Researcher: The target is a peptidase from Bacteroidota, possibly one domain of it.

Target sequence: MIDMSIHSGKKRFMVWSFNENKISQQGLVTHGCGNNGWSGDNTRTSPEFSNTCDSHCSSLGKYKVAERGYSQWGINIKYLLYGLDSSNSNALKRTIVLHSWEAVTDEEIFPNGSAESWGCPAVSNNYMLKLDELLKASDKPLLLWIIN

Starting minibinder: GRKLGLEAFIEIFYVKQNGKPKSVINVYLKSKEDLEELVKEFKKEVSKSGLPKFKLKQKDEDGPPVMTLVIKRKHGEKLKEFAEKLVN

The two are predicted to dock like this:
């Protein structure tokens, strides 16, 4: 689960373990920059959400974590994301994927905030290693849920 | 060195990779075309500069036009300054 109401400089990507009935992992994650790009705006604190192609926004809703692939970013691992709601139905067309990026830290960076993407959830290299182990080991599809 | 006159935003992050402290410098550009120009000129100027070894990553997929540089933490500010001079 990714809770986008939490500041981007805080650990807002949580993994729930049903076996242990608790959060088993948490880390930082990017959100989309929207129309404001990189310069001097407040989007690291207050993201906008959209399903529109080329909006550069994250899309709220449920995603199926699908095929594992190669990314040119981070540790070279991505997972395709299929949008399961009307709010994120364009995820595959928009190439929204789960991947890692060197600029995403393991430690919180509040109040500065995380580096932004064009809508992909990107995590730290170390966190992606942990997520990859979980996703590879799962017999069933896993749910990624982006809320605000 | 050469100055490109590109509108850019530059920031630095501190991370650990395999237990080793690293600096990560992001150079954000306004367009993919500006990014391609910067990367080409950066590689050319680095060969002349005597900078410590670093890794350069750029996007080939959809995403912000950003050049990401990774270097030993102690050299991060030097690399950041080099990038600042080149884009201005």
């Amino acid at each position: 689960m990714i809770d986008m109401s939490i500041h981007s400089g805080k650990k807002r990507f949580m993994v729930w373990s049903f076996n242990e009935n608790k959060i088993s992992q948490q880390g930082l994650v990017t959100h989309g920059c929207g129309n404001n790009g990189w310069s001097g705006d407040n989007t690291r604190t207050s993201p906008e959400f959209s399903n529109t192609c080329d909006s550069h926004c994250s899309s709220l809703g449920k995603y199926k974590v699908a095929e594992r692939g190669y990314s040119q970013w981070g540790i070279n691992i991505k997972y395709l994301l299929y949008g399961l709601d009307s709010s994120n139905s364009n995820a595959l067309k928009r190439t929204i994927v789960l991947h890692s990026w060197e600029a995403v830290t393991d430690e919180e960076i509040f109040p500065n905030g995380s580096a932004e993407s064009w809508g992909c959830p990107a995590v730290s290299n170390n966190y992606m290693l942990k997520l990859d182990e979980l996703l590879k080991a799962s017999d069933k599809p896993l749910l990624l849920w982006i809320i605000n | 060195g050469r100055k490109l006159g590109l509108e850019a935003f530059i920031e630095i992050f501190y991370v650990k990779q395999n237990g080793k402290p690293k600096s990560v410098i992001n150079v954000y550009l306004k367009s993919k075309e500006d990014l391609e120009e910067l990367v080409k000129e950066f590689k050319k100027e680095v060969s002349k500069s005597g900078l410590p070894k670093f890794k350069l990553k750029q996007k080939d997929e959809d995403g912000p036009p950003v050049m990401t540089l990774v270097i030993k933490r102690k050299h991060g500010e030097k690399l950041k300054e080099f990038a600042e001079k080149l884009v201005n």

All structures and binding outcomes here are computational predictions, and none has been measured. How does the first trial fare, with Y28W in the binder's second strand and D60T in a loop?

Modeller: The calculation disfavors it. Binder Y28 originally rests against target W38, while D60 hydrogen bonds to target Q72 through both backbone and side chain. The variant has no reliable predicted placement, so its contacts are unknown and neither swap can be singled out.

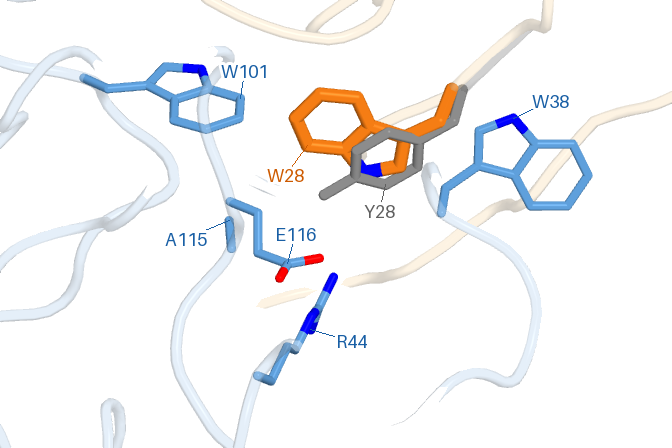
Y28W overlaid on the earlier pose near target W38, R44 and W101, with the old side chain gray, the new one orange and target residues blue. Throughout, dashed lines are the polar contacts of just the one model drawn; the text follows the consensus of the predictions, so the two can differ.

Researcher: What about E11W in the first strand, together with D60N?

Modeller: That pair is strongly disfavored. Binder E11 forms a salt bridge with target R44, which tryptophan cannot do, and D60N removes the charge beside target Q72. Either could matter, but the variant's position on the target is too uncertain to tell.

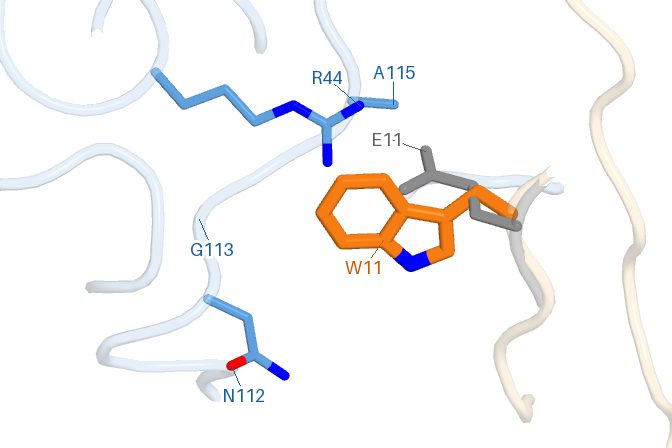
E11W overlaid on the earlier pose, near target R44, G113 and A115.

Researcher: And the loop swap K30I alone?

Modeller: It is disfavored, so the starting design remains the running best. Binder K30 lies against target W38. A long, positively charged side chain may suit that aromatic ring better than a branched one, though there is no dependable pose to show what isoleucine does.

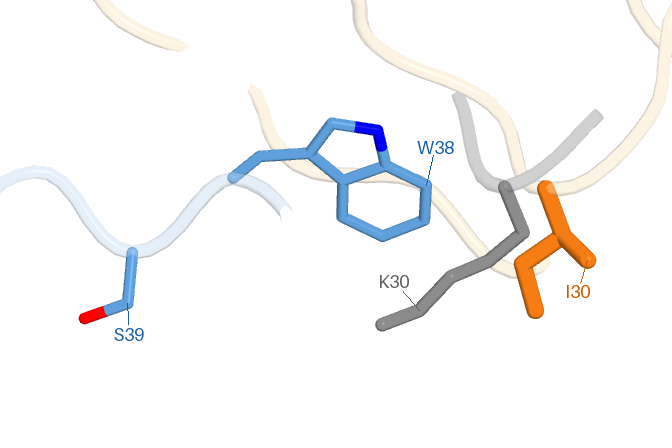
K30I beside target W38 and S39.

Researcher: What happens with K59Y in the third strand?

Modeller: The calculation strongly favors it, and it becomes the running best. Lysine touched target W73. Tyrosine nestles against target Q72, W73 and W101, and hydrogen bonds to E102 and the backbone of G74, while binder K57 gives up its own bond to G74. The ring probably fills the space by the tryptophans while placing its hydroxyl within reach of polar partners.

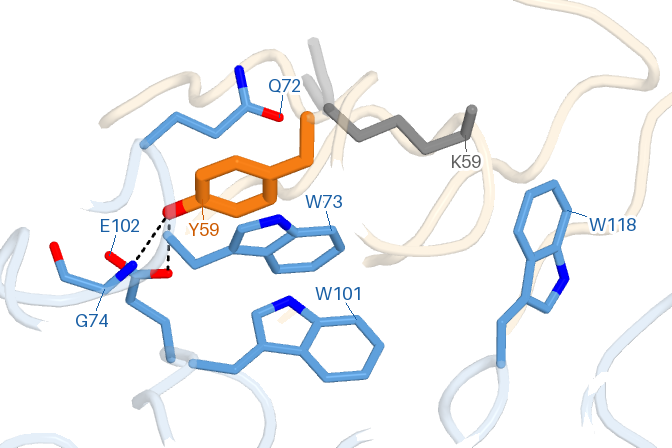
K59Y among target Q72, W73, G74, W101 and E102.

Researcher: With Y59 in place, how do the loop swaps D62E and P65M do?

Modeller: They are favored, and both are carried forward. Binder residue 62 trades a hydrogen bond to target T95 for a salt bridge with target K78, plausibly through glutamate's longer reach. Methionine lies against target W118 as proline did, and binder P64 gains contact with target W73. The credit cannot be divided between the swaps.

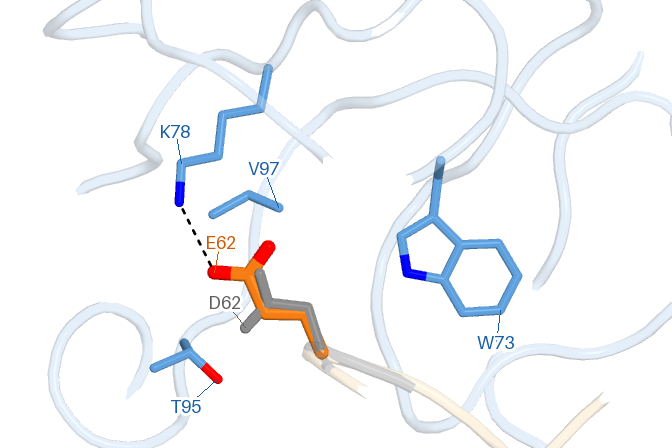
D62E near target W73, K78, T95 and V97.

Researcher: What comes of adding F9K in the first strand and T68I in the fourth?

Modeller: This trial is strongly disfavored. Binder residue 9 still touches target W38, but isoleucine replaces T68's hydrogen bond to target W101 with simple packing. Binder Y59 also loses contact with W101, and binder E11 shifts from target R44 to G40. With both regions disturbed, either swap could be responsible.

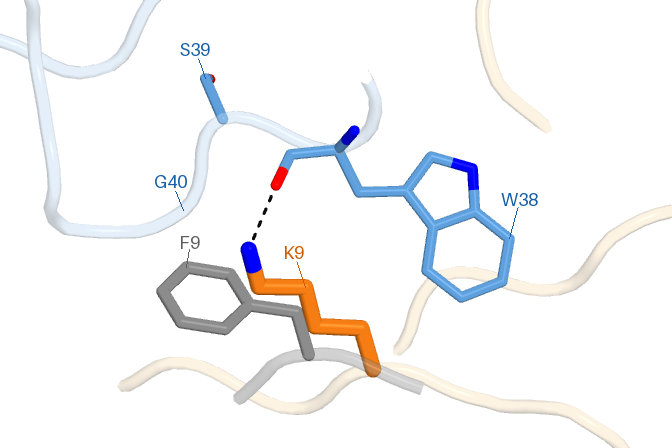
F9K beside target W38, S39 and G40.

Researcher: How about P64R, in the loop before the fourth strand?

Modeller: The calculation disfavors it by a wide margin. Proline fits against target W73, S117 and W118, whereas arginine keeps only W118. Also lost are binder E62's salt bridge to target K78, binder E61's backbone bond to target W73, and binder Y59's contact with target W101. Proline's compact, rigid ring may hold the loop in a shape that supports its neighbours.

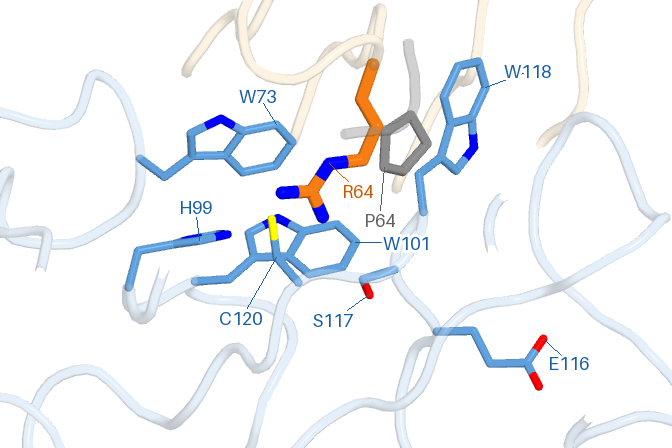
P64R near target W73, W101, S117 and W118.

Researcher: And F13Y in the first strand, with L38F in the first helix?

Modeller: Together they are disfavored. Binder F13 sits against target A103 and A115. Tyrosine keeps A103 and hydrogen bonds to target R44 and the A115 backbone, but binder K16 loses its backbone bond to target T105 and its salt bridge with target E107. Binder residue 38 has no consistent target contact in either form, so any effect there is probably indirect.

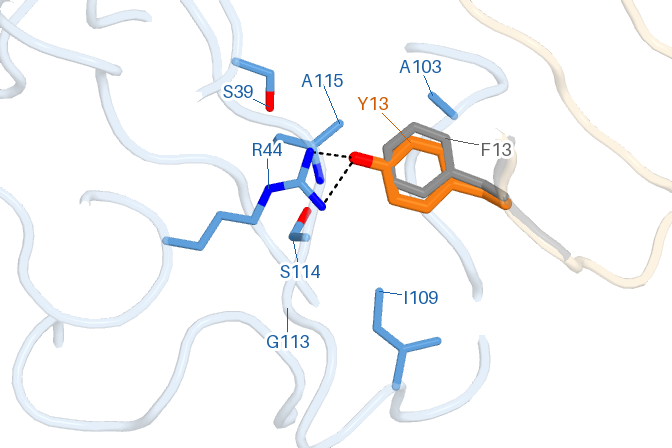
F13Y near target R44, A103 and A115.

Researcher: What does F9N do on its own?

Modeller: The calculation is essentially indifferent, and the running best keeps F9. Asparagine still touches target W38, although binder F13 loses contact with target A103. An aromatic ring seems dispensable at position 9.

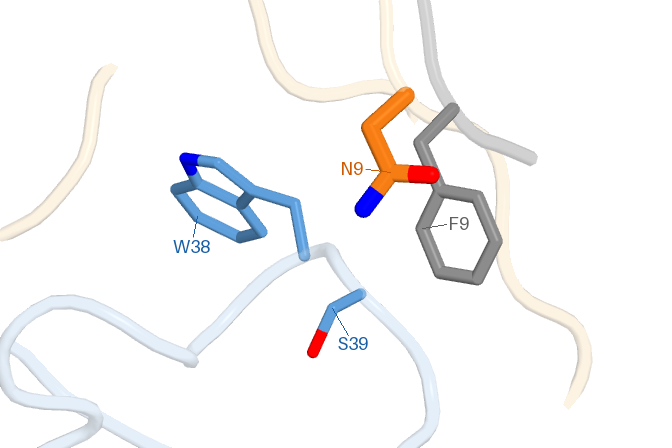
F9N beside target W38 and S39.

Researcher: And T68N on its own?

Modeller: It is strongly disfavored. Threonine's hydrogen bond to target W101 disappears, and asparagine only grazes W101 and E102. Binder Y59 and V66 also lose their packing against target W101 and W73, respectively. Polarity alone appears insufficient: the site probably needs a hydroxyl at threonine's short reach, which isoleucine also lacked.

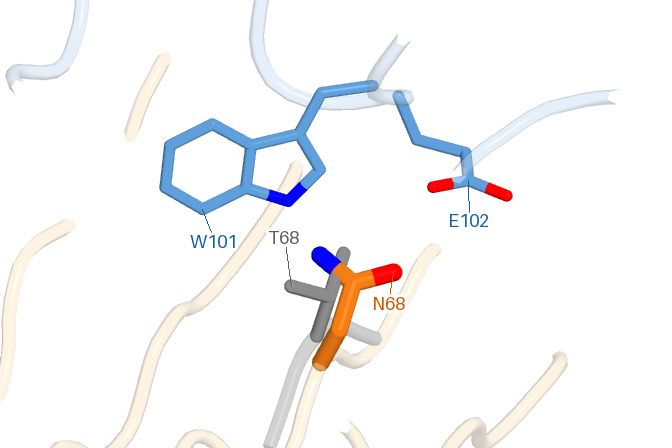
T68N beside target W101 and E102.

Researcher: What if E11Q accompanies T68N?

Modeller: That combination is also strongly disfavored against the running best. Glutamine gives up the salt bridge to target R44 and merely brushes G40, while binder N68 hardly reaches target E102. Binder Y59 and E61 lose hydrogen bonds to target G74 and W73, respectively. Since T68N is costly alone, E11Q's share is unclear.

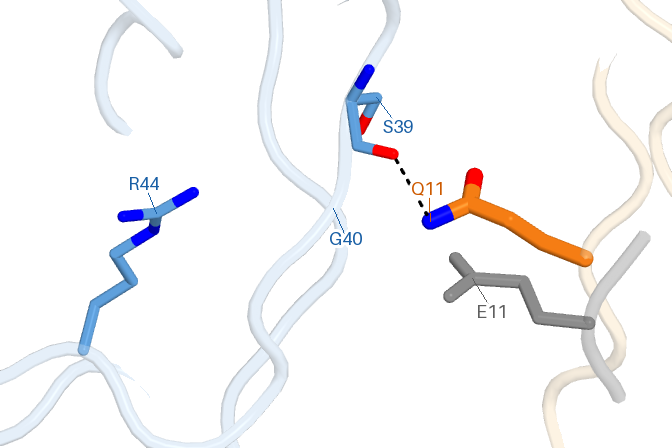
E11Q near target S39, G40 and R44.

Researcher: How does V70T, further along the fourth strand, fare?

Modeller: It comes out about level, so V70 stays. Valine rests against target E102, and the similarly shaped threonine only skims it, while binder K57 regains its bond to the target G74 backbone. This position appears to tolerate a small polar group.

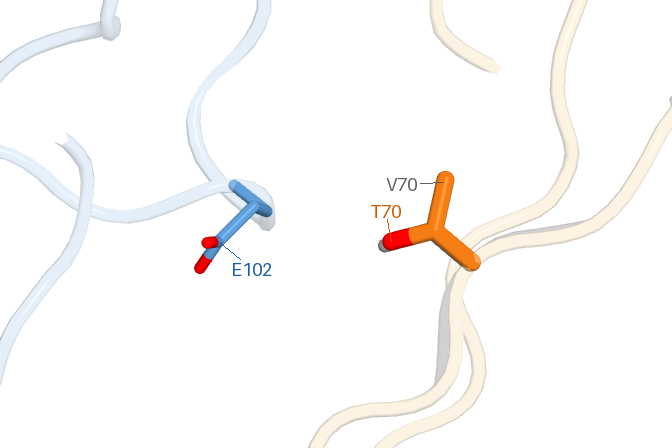
V70T beside target E102.

Researcher: What is the result for Y59R?

Modeller: The calculation strongly disfavors it. Arginine keeps contact with target W73 but loses tyrosine's packing against Q72 and W101 and its hydrogen bonds to G74 and E102. Binder K57 moves against target E102, evidently without compensating. A flexible, charged chain seems a poor substitute for the ring and its hydroxyl.

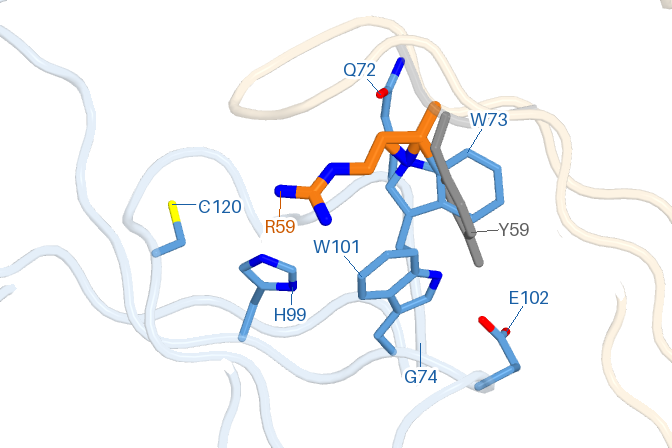
Y59R among target Q72, W73, G74, W101 and E102.

Researcher: Suppose F13Y is paired with T68N?

Modeller: The pair is heavily disfavored. Binder Y13 retains packing against target A103 and A115 and adds contact and a hydrogen bond with R44. However, binder residue 68 again loses its bond to target W101, binder V66 leaves target W73, and binder K16 loses its backbone bond to target T105. Whatever tyrosine adds, it does not rescue T68N.

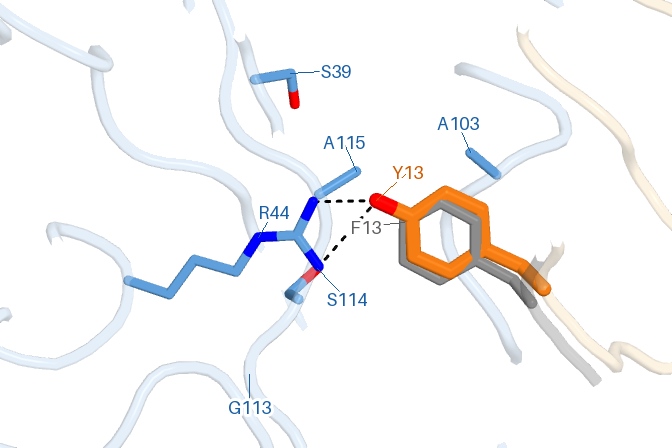
F13Y near target S39, R44, A103 and A115.

Researcher: What about the loop swap N18Q with Y28L?

Modeller: These are strongly disfavored. Binder N18 hydrogen bonds to target N126, while the longer glutamine finds no lasting partner. Leucine still touches target W38, though without an aromatic face. Binder K16 and D60 also lose hydrogen bonds to target T105 and Q72, respectively. The trial does not separate the two swaps.

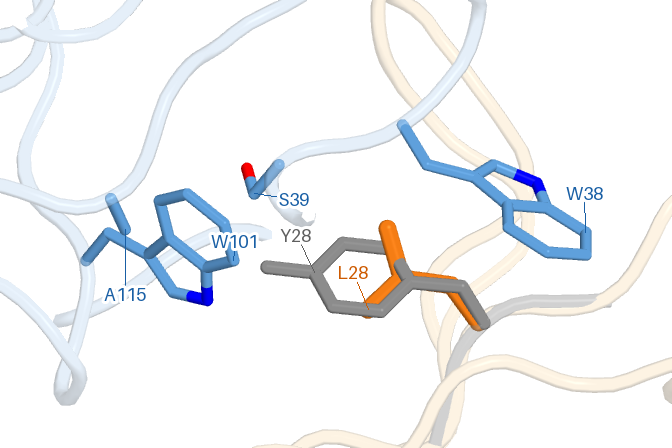
Y28L near target W38, S39, W101 and A115.

Researcher: And K30M with Y59K, which restores the original lysine at 59?

Modeller: By a large margin, the calculation disfavors them. Methionine preserves the contact with target W38. Binder K59 touches target Q72 and W73 and forms a salt bridge with E102, but lacks tyrosine's W101 contact and G74 bond. The earlier K59Y trial suggests that the reversal accounts for much of the loss, despite the salt bridge.

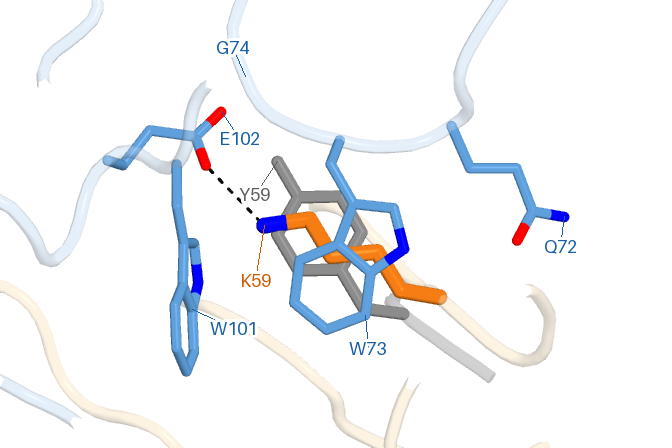
Y59K among target Q72, W73, G74, W101 and E102.

Researcher: What does Y59F do?

Modeller: It is disfavored, though less severely than arginine. Phenylalanine keeps the packing against target Q72, W73 and W101, but cannot make the hydrogen bonds to G74 and E102. Because only the hydroxyl is removed, the comparison suggests that the ring supplies part of tyrosine's predicted advantage and the hydroxyl adds to it.

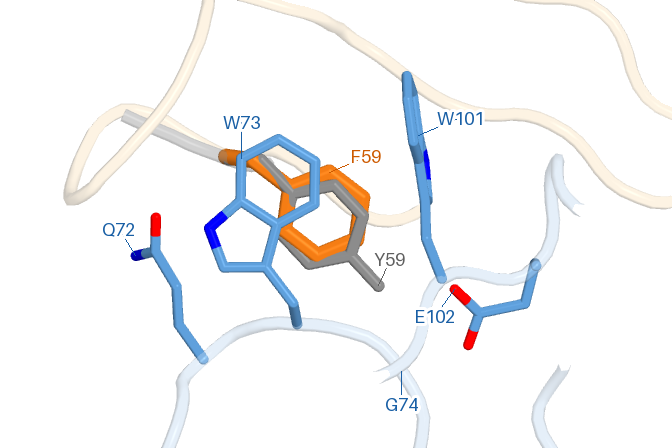
Y59F among target Q72, W73, G74, W101 and E102.

Researcher: How does E11L fare by itself?

Modeller: The calculation disfavors this swap. Leucine settles against target G40, giving up the salt bridge with R44, and binder F13 and P64 lose contact with target A103 and S117, respectively. This single swap supports a preference for negative charge at position 11, consistent with the paired trials involving tryptophan and glutamine.

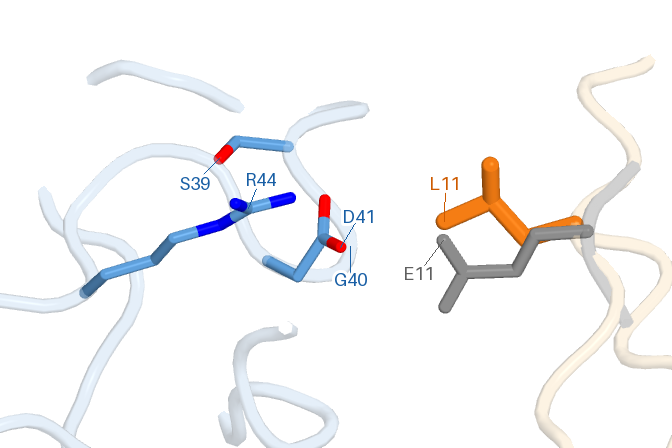
E11L near target S39, G40, D41 and R44.

Researcher: And N26F in the second strand?

Modeller: It is strongly disfavored. Binder N26 makes only glancing contact with target W101 and A103, and the variant cannot be placed with confidence. There may be too little room for a ring, but the contacts do not establish the cause.

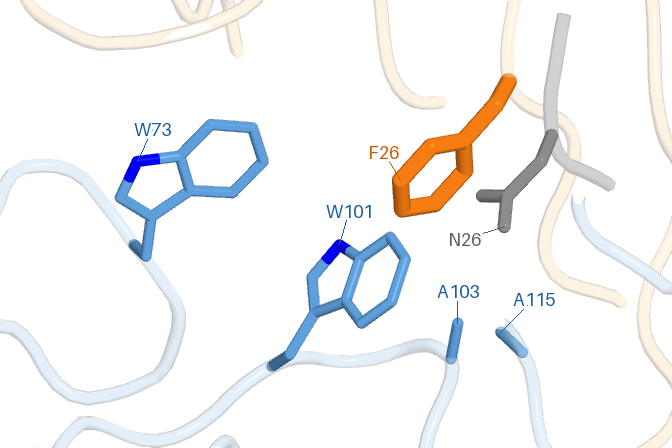
N26F overlaid on the earlier pose, near target W73, W101, A103 and A115.

Researcher: Which design is best overall?

Modeller: The one carrying K59Y, D62E and P65M. The calculation strongly favors it over the start, and its interface is predicted with confidence.

Final sequence: GRKLGLEAFIEIFYVKQNGKPKSVINVYLKSKEDLEELVKEFKKEVSKSGLPKFKLKQYDEEGPMVMTLVIKRKHGEKLKEFAEKLVN

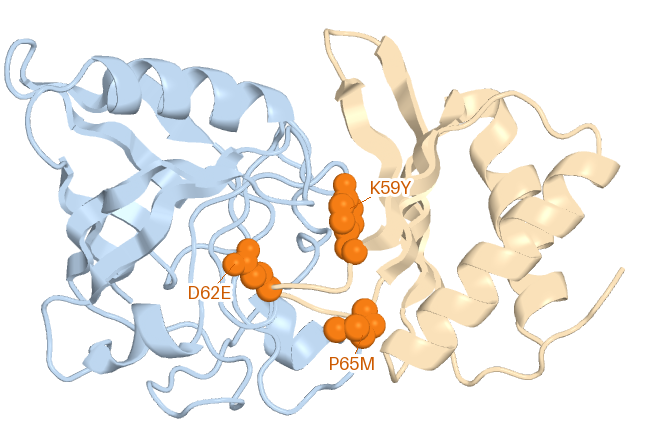
The whole final complex, with the target pale blue, the binder pale orange and the side chains from K59Y, D62E and P65M as orange spheres.

Researcher: What does this target want from a binder?

Modeller: The predictions most clearly favor tyrosine at binder position 59, with its ring against target Q72, W73 and W101 and its hydroxyl reaching G74 and E102. They also favor threonine at 68 to bond with target W101, proline at 64 against target W73, S117 and W118, and glutamate at 11 opposite target R44. Binder E62 and M65, facing target K78 and W118, are favored as a pair.

Around target W38, lysine is preferred to isoleucine at binder position 30, while support for keeping binder Y28 comes only from paired swaps, as it does for F13, N18 and D60 elsewhere. Binder positions 9 and 70 tolerate asparagine and threonine, respectively.

The predictions argue against a flexible positive side chain at 59 or 64, a bulky ring at 26, losing the charge at 11, and losing the hydroxyl at 59 or 68.